# Side-chain replacements in a minibinder against an Enterococcus YfbU family protein

The surface covered by the binder was a largely helical face of a YfbU family protein from Enterococcus, bordered by loops. It mixed exposed phenylalanines and leucines with arginines, asparagines and acidic side chains. An 81-residue minibinder lay across it, making contact through its second and third helices.

Target sequence: MDKLNRLTLINQFEILRALNPNEEKYYAEKIEILTEGYEYHYSEIFENISDPLPEEDSRFVLDILNMYRDITFSKNKLKDINSIDNYYIQFRGFDFNSSTEFKLALYAQFFIEKLNRFQEIVEDSDFNTFNSHTPMRGTYIKFLENYNDLKSTNNYQFGNLSYEMISKVLSL

Starting binder sequence: SPREFLEILKAADFSSLSSSEQFQIDFAIEELENVVFVYENSDDELGALALKEIKNIIKALKKEFGDFLLKQNPEFKEFFQ

This is the structural model for those sequences.
């Protein structure tokens, strides 16, 4: 971390210290680490900053949401909706207890709740937590493969999936 | 109409935007293509649900890209209300 970046962060932490008297010691410690250049402690400056979510993981979540949008609009046209007895017929989210799915779960919640998108999926869902309590990544990869195969057929139309098409998409 | 918004959006030039911004636009276009199709081909209740989601997508585009889009085509203003 070069001197310009250290000076910039020091100035920002001085402002935050002045604005947050109850956290003065927290900011004073960070200022000292940067001012004195205690490099062994630089990781403490970033303790509340997560690694970036890769764009491919964002795309994976959004592709799943788009697939469930298709299913949700399609099933709302079907007269026999109660005959679809499949746990996966509603978007279940991701596993908040999995180190590999935790960020996917958070991103899905962010996109739906903070960005106010895919609200038809929310209205279709029983609990709106989108915590599956079990790993879903492998299951969703399989569903997307089935969905992409279906989309390549001549009779595919978004929002017009039959019962048989939905069952095929949601096959393990 | 929602179809008119989608068509002027698809005609705009996004090559000056970052790859992350272009991904956001491309996904929004994909969403609109799908939800506008549902709106045009559905009854009153399902059509109203689709229209609500179309408005949410347009609002998100206005918030993130509104100034850029208005510079490309002033007609976007009619849809950003």
């Amino acid at each position: 971390m070069d001197k310009l970046n250290r000076l910039t962060l020091i100035n920002q932490f001085e402002i935050l210290r002045a604005l947050n008297p109850n956290e003065e010691k927290y900011y004073a410690e960070k200022i000292e680490i940067l001012t004195e250049g205690y490099e062994y402690h630089y990781s403490e400056i970033f303790e509340n900053i997560s690694d970036p979510l890769p764009e491919e993981d964002s795309r994976f979540v959004l592709d799943i949401l788009n697939m469930y949008r298709d299913i949700t609009f399609s099933k709302n046209k079907l007269k026999d909706i109660n005959s679809i007895d499949n746990y996966y017929i509603q978007f279940r989210g991701f596993d908040f207890n999995s180190s590999t799915e935790f960020k996917l779960a958070l991103y899905a919640q962010f996109f739906i709740e903070k960005l106010n998108r895919f609200q038809e999926i929310v209205e279709d869902s029983d609990f709106n937590t989108f915590n599956s309590h079990t790993p879903m990544r492998g299951t969703y990869i399989k569903f997307l493969e089935n969905y992409n195969d279906l989309k390549s057929t001549n009779n595919y139309q978004f929002g017009n999936l039959s019962y048989e098409m939905i069952s095929k998409v949601l096959s393990l | 109409s929602p179809r008119e918004f989608l068509e002027i959006l698809k005609a705009a030039d996004f090559s000056s935007l970052s790859s992350s911004e272009q991904f956001q636009i491309d996904f929004a276009i994909e969403e609109l293509e799908n939800v506008v199709f549902v709106y045009e081909n559905s009854d009153d209740e399902l059509g109203a649900l689709a229209l609500k989601e179309i408005k949410n997508i347009i609002k998100a585009l206005k918030k993130e890209f509104g100034d850029f889009l208005l510079k490309q085509n002033p007609e976007f203003k009619e849809f950003f209300q």

Every structure and every effect on binding described here was predicted by computation, not measured.

Binder helix 2 ran from the target's Arg59 and Leu62, past Asn66 and Arg69, toward Phe73 and Phe158. Helix 3 returned from Phe73 and Lys77 toward the loop holding Asn116, Arg117 and Phe118. Each round was compared with the reference, the best design up to that point, which was initially the starting sequence. All replacements were in the binder.

## Round 1: E53Y

E53Y came out behind in the prediction. Glu53, in helix 3, had formed a salt bridge with the target's Arg69, packed against Arg69 and Phe118, and hydrogen-bonded to the backbone of Phe118 and Gln119, although it lay near the like-charged Glu120. Tyrosine exchanged this network for contact with the target's Phe73 and Glu120, and binder Leu49 and Asn56 also lost contacts. The ring apparently did not repay those losses.

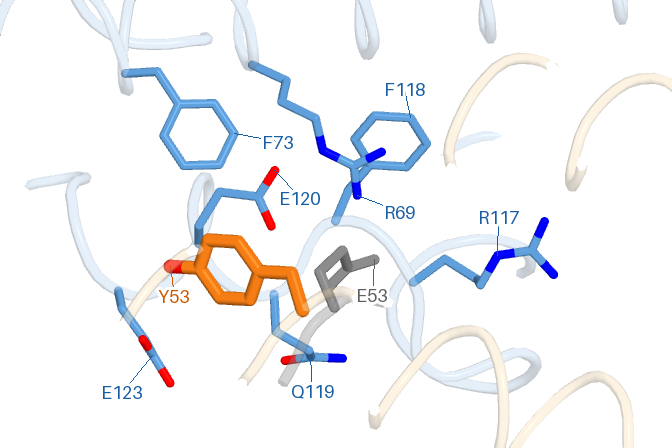
E53Y near Arg69, Phe73, Phe118 and Glu120, with the old side chain in gray, the new one in orange and target residues in blue. The close-ups each come from a single predicted structure, whose polar contacts are dashed; some don't hold up in repeat predictions, and the text doesn't count them.

## Round 2: V38Y

V38Y left the score essentially unchanged and was not kept. Val38, in helix 2, had rested against the target's Phe73 and Phe158. Tyrosine preserved those contacts, reached Lys77 and Gly159, and hydrogen-bonded to the Phe73 backbone. The backbone of binder Asn41 gained a hydrogen bond to Lys77, while binder Leu46 moved from Phe73 to Asn76. A more extensive interface was not automatically a better one.

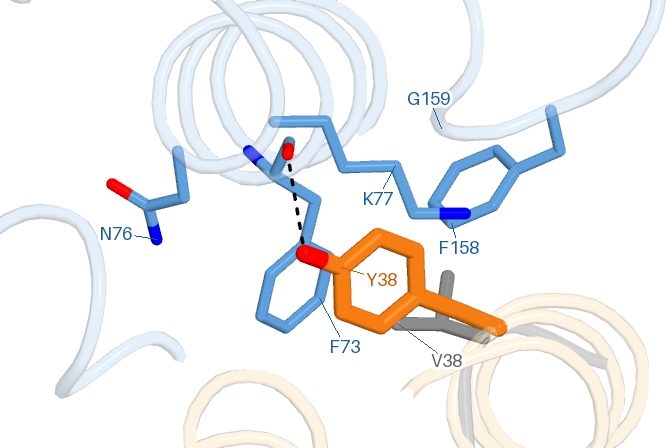
V38Y beside the target's Phe73, Lys77, Phe158 and Gly159.

## Round 3: E31H

E31H was computed to be strongly unfavorable. Glu31, midway along helix 2, had paired with the target's Arg69 and Arg117 while lying against Phe118. The variant could not be placed reliably, so its contacts were unknown. Histidine carries no negative charge, and the likely cause was the loss of a counterion between the arginines.

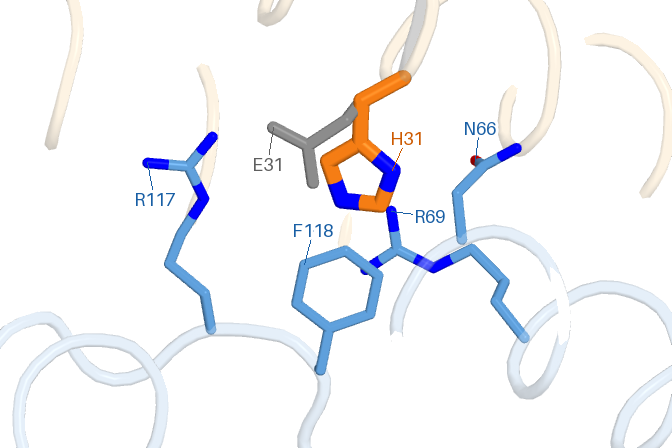
E31H overlaid on the reference pose, among the target's Asn66, Arg69, Arg117 and Phe118.

## Round 4: F27V+E30R+E31D+K52R

F27V+E30R+E31D+K52R was far inferior by the score. Binder Phe27 had covered the target's Leu62, Phe111 and Phe118, whereas the small valine reached only Leu62. Asp31, shorter than glutamate, kept the salt bridge to Arg117 but lost Arg69 and Phe118. Arg30 switched partners from the target's Arg59 to Asp63, and Arg52 retained the pairing with Glu123. Binder Leu49 and Ala50 also left Phe73. The shortened side chains at 27 and 31 were plausible causes, though neither was tested alone.

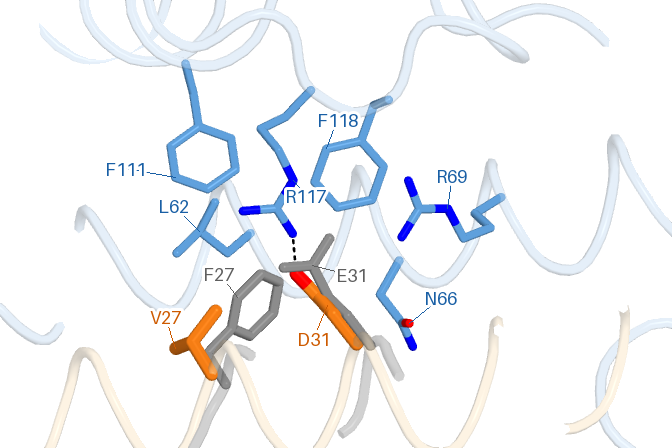
E31D and F27V facing the target's Leu62, Arg69, Phe111, Arg117 and Phe118.

## Round 5: E30K+S42N+L49F+I57V

The prediction placed E30K+S42N+L49F+I57V behind the reference. Lys30 gave up glutamate's salt bridge to the target's Arg59 and found no lasting partner. Phe49 lay against Glu120 and Glu123, leaving the hydrophobic Phe73 contact that leucine had made, and binder Lys52 lost its pairing with Glu123. Asn42, like the serine before it, only grazed Lys77, while Val57 settled against Arg117. The lost charge pairs and poorer cover of Phe73 may each have contributed.

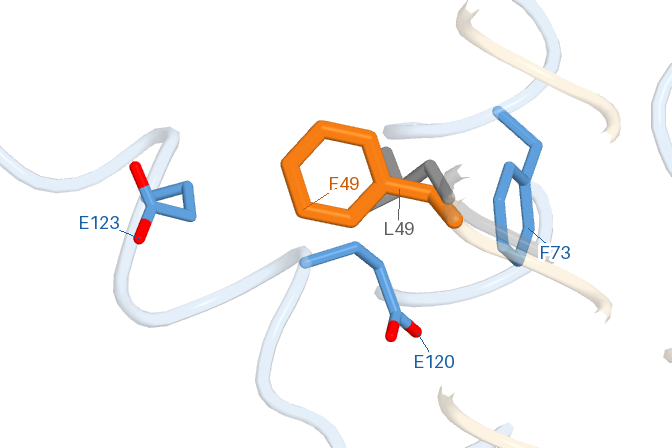
L49F near the target's Phe73, Glu120 and Glu123.

## Round 6: E31L+N34V+F37I+L49R

E31L+N34V+F37I+L49R came out far behind in the prediction, with no dependable model of the complex. Leucine could not reproduce the salt bridges of binder Glu31, nor valine the hydrogen bond from binder Asn34 to the target's Asn66. The other replacements altered side chains that had touched the target's Gln157 (Phe37) and Phe73 and Glu120 (Leu49). Losing the acid at 31 might have been enough, judging from E31H.

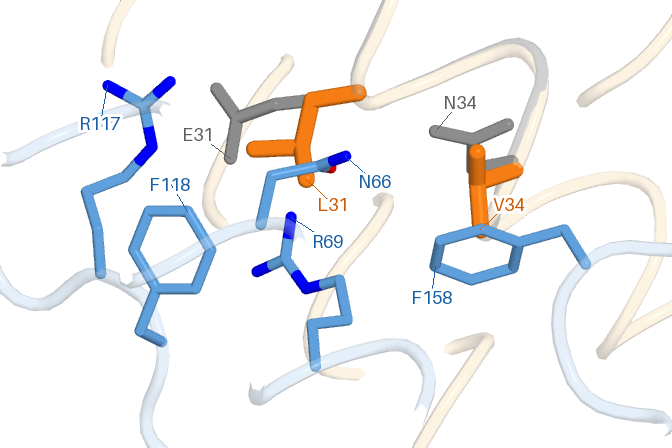
E31L and N34V superimposed on the reference pose, near the target's Asn66, Arg69, Arg117 and Phe158.

## Round 7: F27M+E31D+N34W+V38Y

F27M+E31D+N34W+V38Y was computed to be highly unfavorable, and its placement was again uncertain. The set removed the binder's ring from the target's Leu62, Phe111 and Phe118, shortened the acid facing Arg69 and Arg117, and put large aromatic side chains near Phe158. V38Y alone had been neutral, which pointed to the other replacements or to crowding in combination.

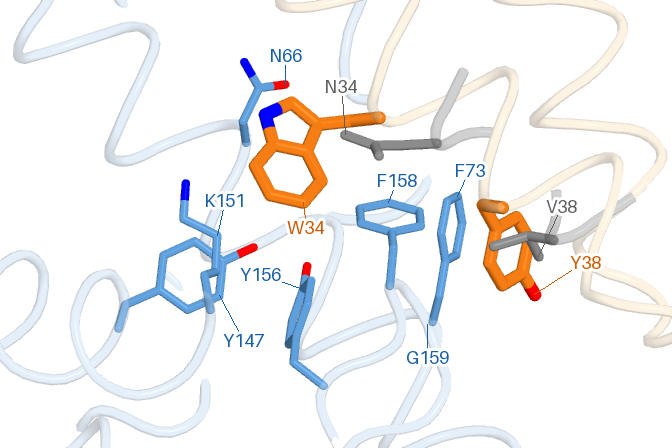
V38Y and N34W with the target's Asn66, Phe73, Tyr156 and Phe158.

## Round 8: N34R

N34R proved inferior by the score. Like Asn34, the arginine hydrogen-bonded to the target's Asn66 and touched Phe158. However, its longer side chain brought a positive charge close to the target's Lys151, and binder Ala50 lost contact with Phe73. Repulsion, perhaps together with the extra bulk, was a reasonable explanation.

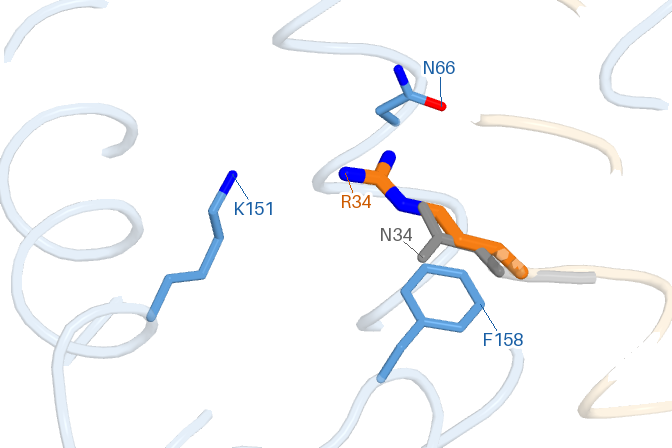
N34R among the target's Asn66, Lys151 and Phe158.

## Round 9: E53L

With E53L the prediction was about level, and the reference stayed. Leucine abandoned the salt bridge to the target's Arg69 and the backbone hydrogen bonds, lying instead against Phe73 and Glu120. Binder Asn56 lost its bond to the Asn116 side chain. Hydrophobic contact and relief of the repulsion from Glu120 may have offset these losses. Tyrosine had touched the same residues yet fared worse, so the contacts alone did not explain the difference.

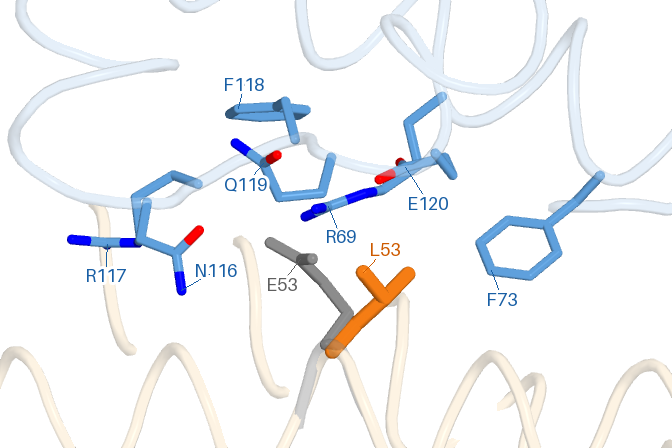
E53L surrounded by the target's Arg69, Phe73, Phe118 and Glu120.

## Round 10: I57L

I57L made no appreciable difference to the score and was set aside. Ile57, in helix 3, had only brushed the target's Arg69 and Arg117. Leucine made firmer contact with Arg117, but the exchange of similar aliphatic side chains at this marginal position seemed to matter little.

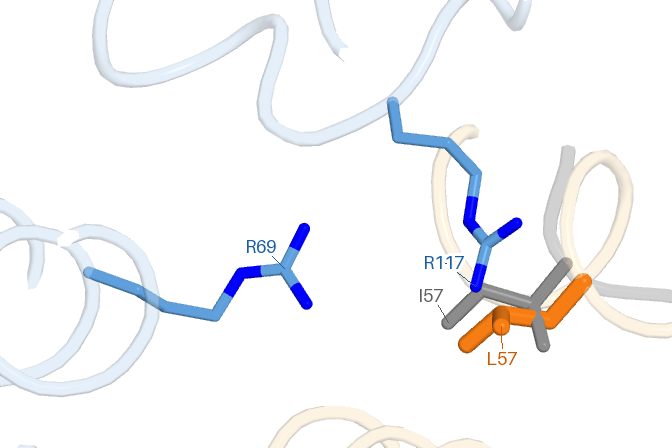
I57L next to the target's Arg69 and Arg117.

## Round 11: N34W

N34W fell far behind in the prediction and yielded no trustworthy binding arrangement. The compact Asn34 had hydrogen-bonded to the target's Asn66 while touching Phe158. Taken with N34R, the result suggested that this site had little room for a large side chain. Tryptophan alone could also have accounted for the outcome of round 7.

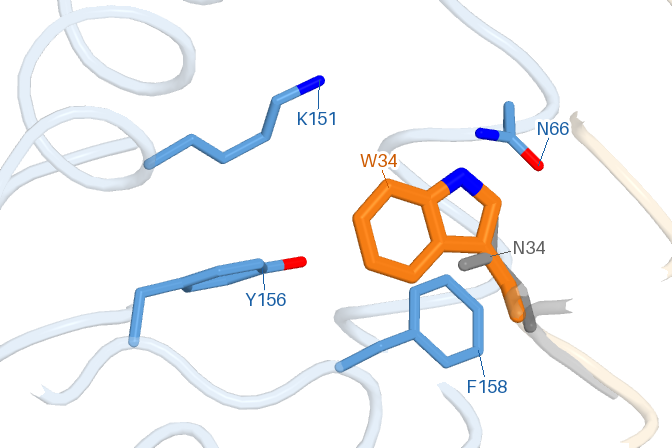
N34W with the target's Asn66, Lys151, Tyr156 and Phe158.

## Round 12: F27M+N41P+N56Y+A60Q

By the score, F27M+N41P+N56Y+A60Q was greatly inferior. Met27 touched the target's Arg59 and Leu62 but not Phe111 or Phe118. Tyr56 traded asparagine's hydrogen bonds to Asn116 for packing against Arg117. Pro41 and Gln60 made no persistent contacts, and proline may have disturbed the end of helix 2. Binder Glu31 also lost its salt bridge to Arg69. The damage was widespread and could not be assigned to one replacement.

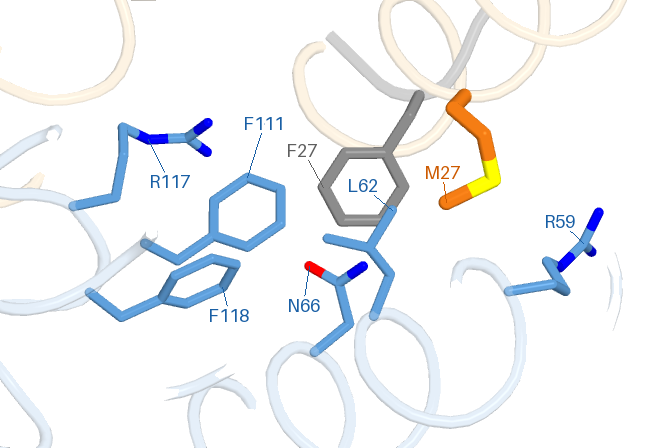
F27M opposite the target's Arg59, Leu62, Phe111 and Phe118.

## Round 13: F27W+N34K+V38Q+L46I

F27W+N34K+V38Q+L46I was computed to be very unfavorable, and the binder's position was left unresolved. Trp27 enlarged the ring that had fitted against the target's Leu62, Phe111 and Phe118. Lys34 introduced a positive charge where arginine had fared poorly, Gln38 offered a polar group to Phe73 and Phe158, and Ile46 changed the branching beside Phe73 and Lys77. Any of these might have contributed.

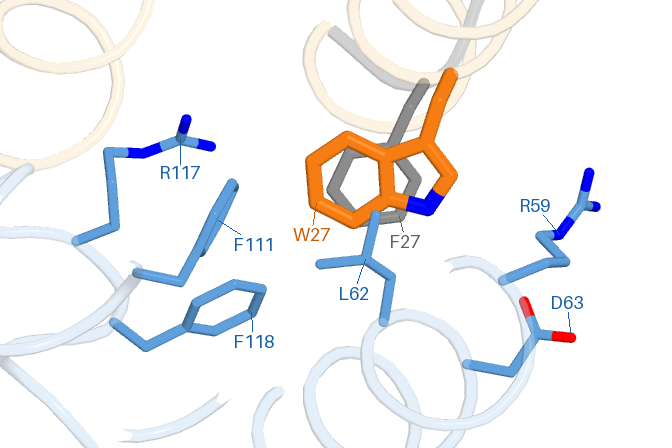
F27W with the target's Leu62, Phe111, Arg117 and Phe118.

## Round 14: L46N

L46N came out ahead in the prediction and became the reference. Leu46, near the start of helix 3, had leaned on the target's Phe73 and Lys77. Asparagine stayed against Phe73 and added hydrogen bonds to its backbone and to Asn76. Elsewhere, binder Ile57 closed onto Arg117 and Ala50 left Phe73. The amide probably suited this edge of the hydrophobic patch because it engaged polar groups that leucine could not.

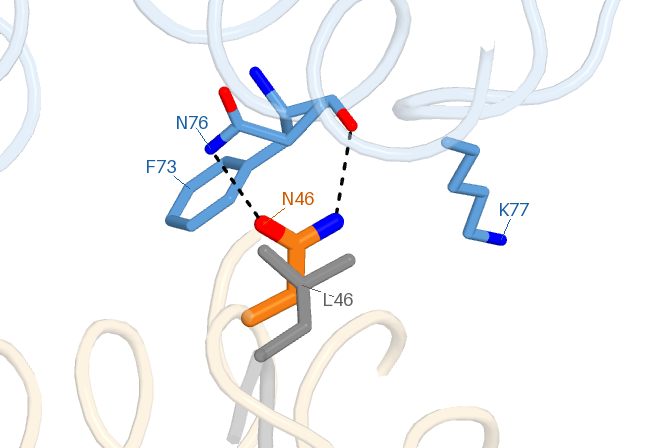
L46N beside the target's Phe73, Asn76 and Lys77.

## Round 15: V38Y

Added to the Asn46 reference, V38Y was computed to be unfavorable and was dropped. Tyrosine again extended valine's contacts to the target's Lys77 and Gly159 and hydrogen-bonded to the Phe73 backbone. This time binder Asn46 lost its own hydrogen bond and packing with Phe73, and binder Asn34 lost its bond to Asn66. Tyr38 and Asn46 appeared to compete for the same site, which would explain why a previously neutral replacement now carried a cost.

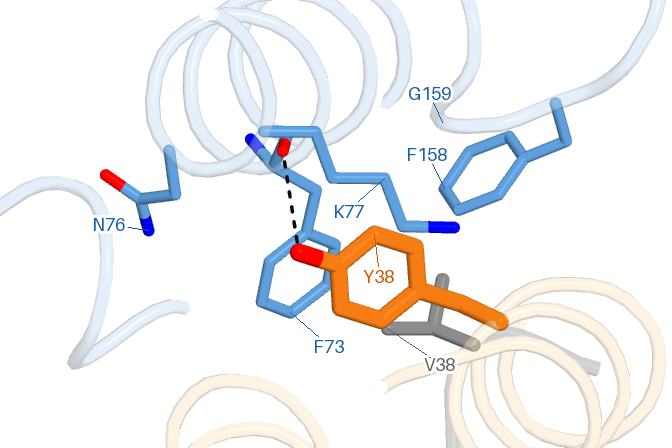
V38Y near the target's Phe73, Asn76, Lys77 and Phe158.

## Round 16: S42D+K52R+I57V+A60S

S42D+K52R+I57V+A60S was superior by the score and became the reference, retaining Asn46. Asp42, in the loop between helices 2 and 3, turned a glancing contact with the target's Lys77 into a salt bridge. Ser60 hydrogen-bonded to Arg117, which alanine had scarcely reached. Arg52 and Val57 preserved the existing contacts with Glu123 and Arg117, respectively, while binder Leu49 lost Glu120. The new polar interactions were the likeliest source of the gain, but no replacement was isolated.

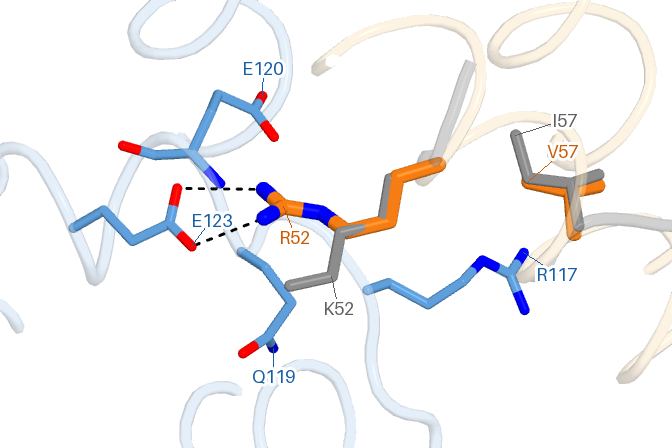
K52R and I57V alongside the target's Arg117, Gln119, Glu120 and Glu123.

## The resulting design

The best design was S42D+L46N+K52R+I57V+A60S. It came out far ahead of the starting binder in the prediction, and its interface was modelled with confidence.

Final binder sequence: SPREFLEILKAADFSSLSSSEQFQIDFAIEELENVVFVYENDDDENGALALREIKNVIKSLKKEFGDFLLKQNPEFKEFFQ

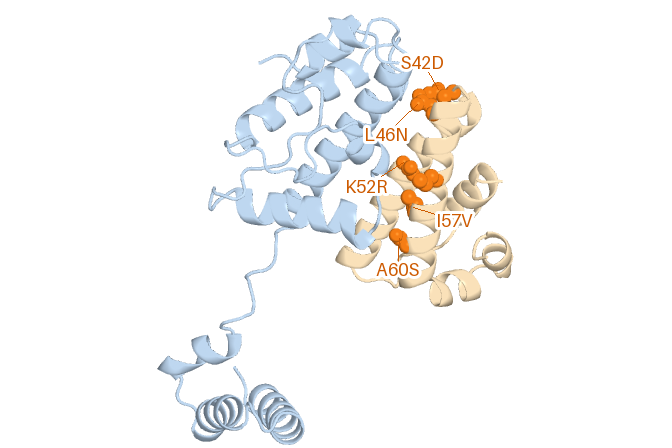
The whole final complex, with the target in pale blue, the binder in pale orange and side chains that differ from the start as orange spheres.

## What the target wanted from a binder

On helix 2, the predictions favored glutamate at binder position 31, between the target's Arg69 and Arg117, and a compact amide at 34, facing Asn66. Phe27 over the target's Leu62, Phe111 and Phe118, and Glu30 beside Arg59, also appeared worth keeping, although they were changed only in combinations. Position 53 accepted either glutamate or leucine, and position 57 tolerated similar aliphatic side chains.

Around the rim, the predictions favored short polar side chains with specific partners. The clearest was binder Asn46, against the target's Asn76 and Phe73 backbone. Asp42 opposite Lys77 and Ser60 beside Arg117 were supported as part of a set that also kept a positive charge at 52, facing Glu123. The changes to avoid, by these computations, were removing the acid at 31, placing a bulky or positive side chain at 34, putting tyrosine at 53, and pairing Tyr38 with Asn46.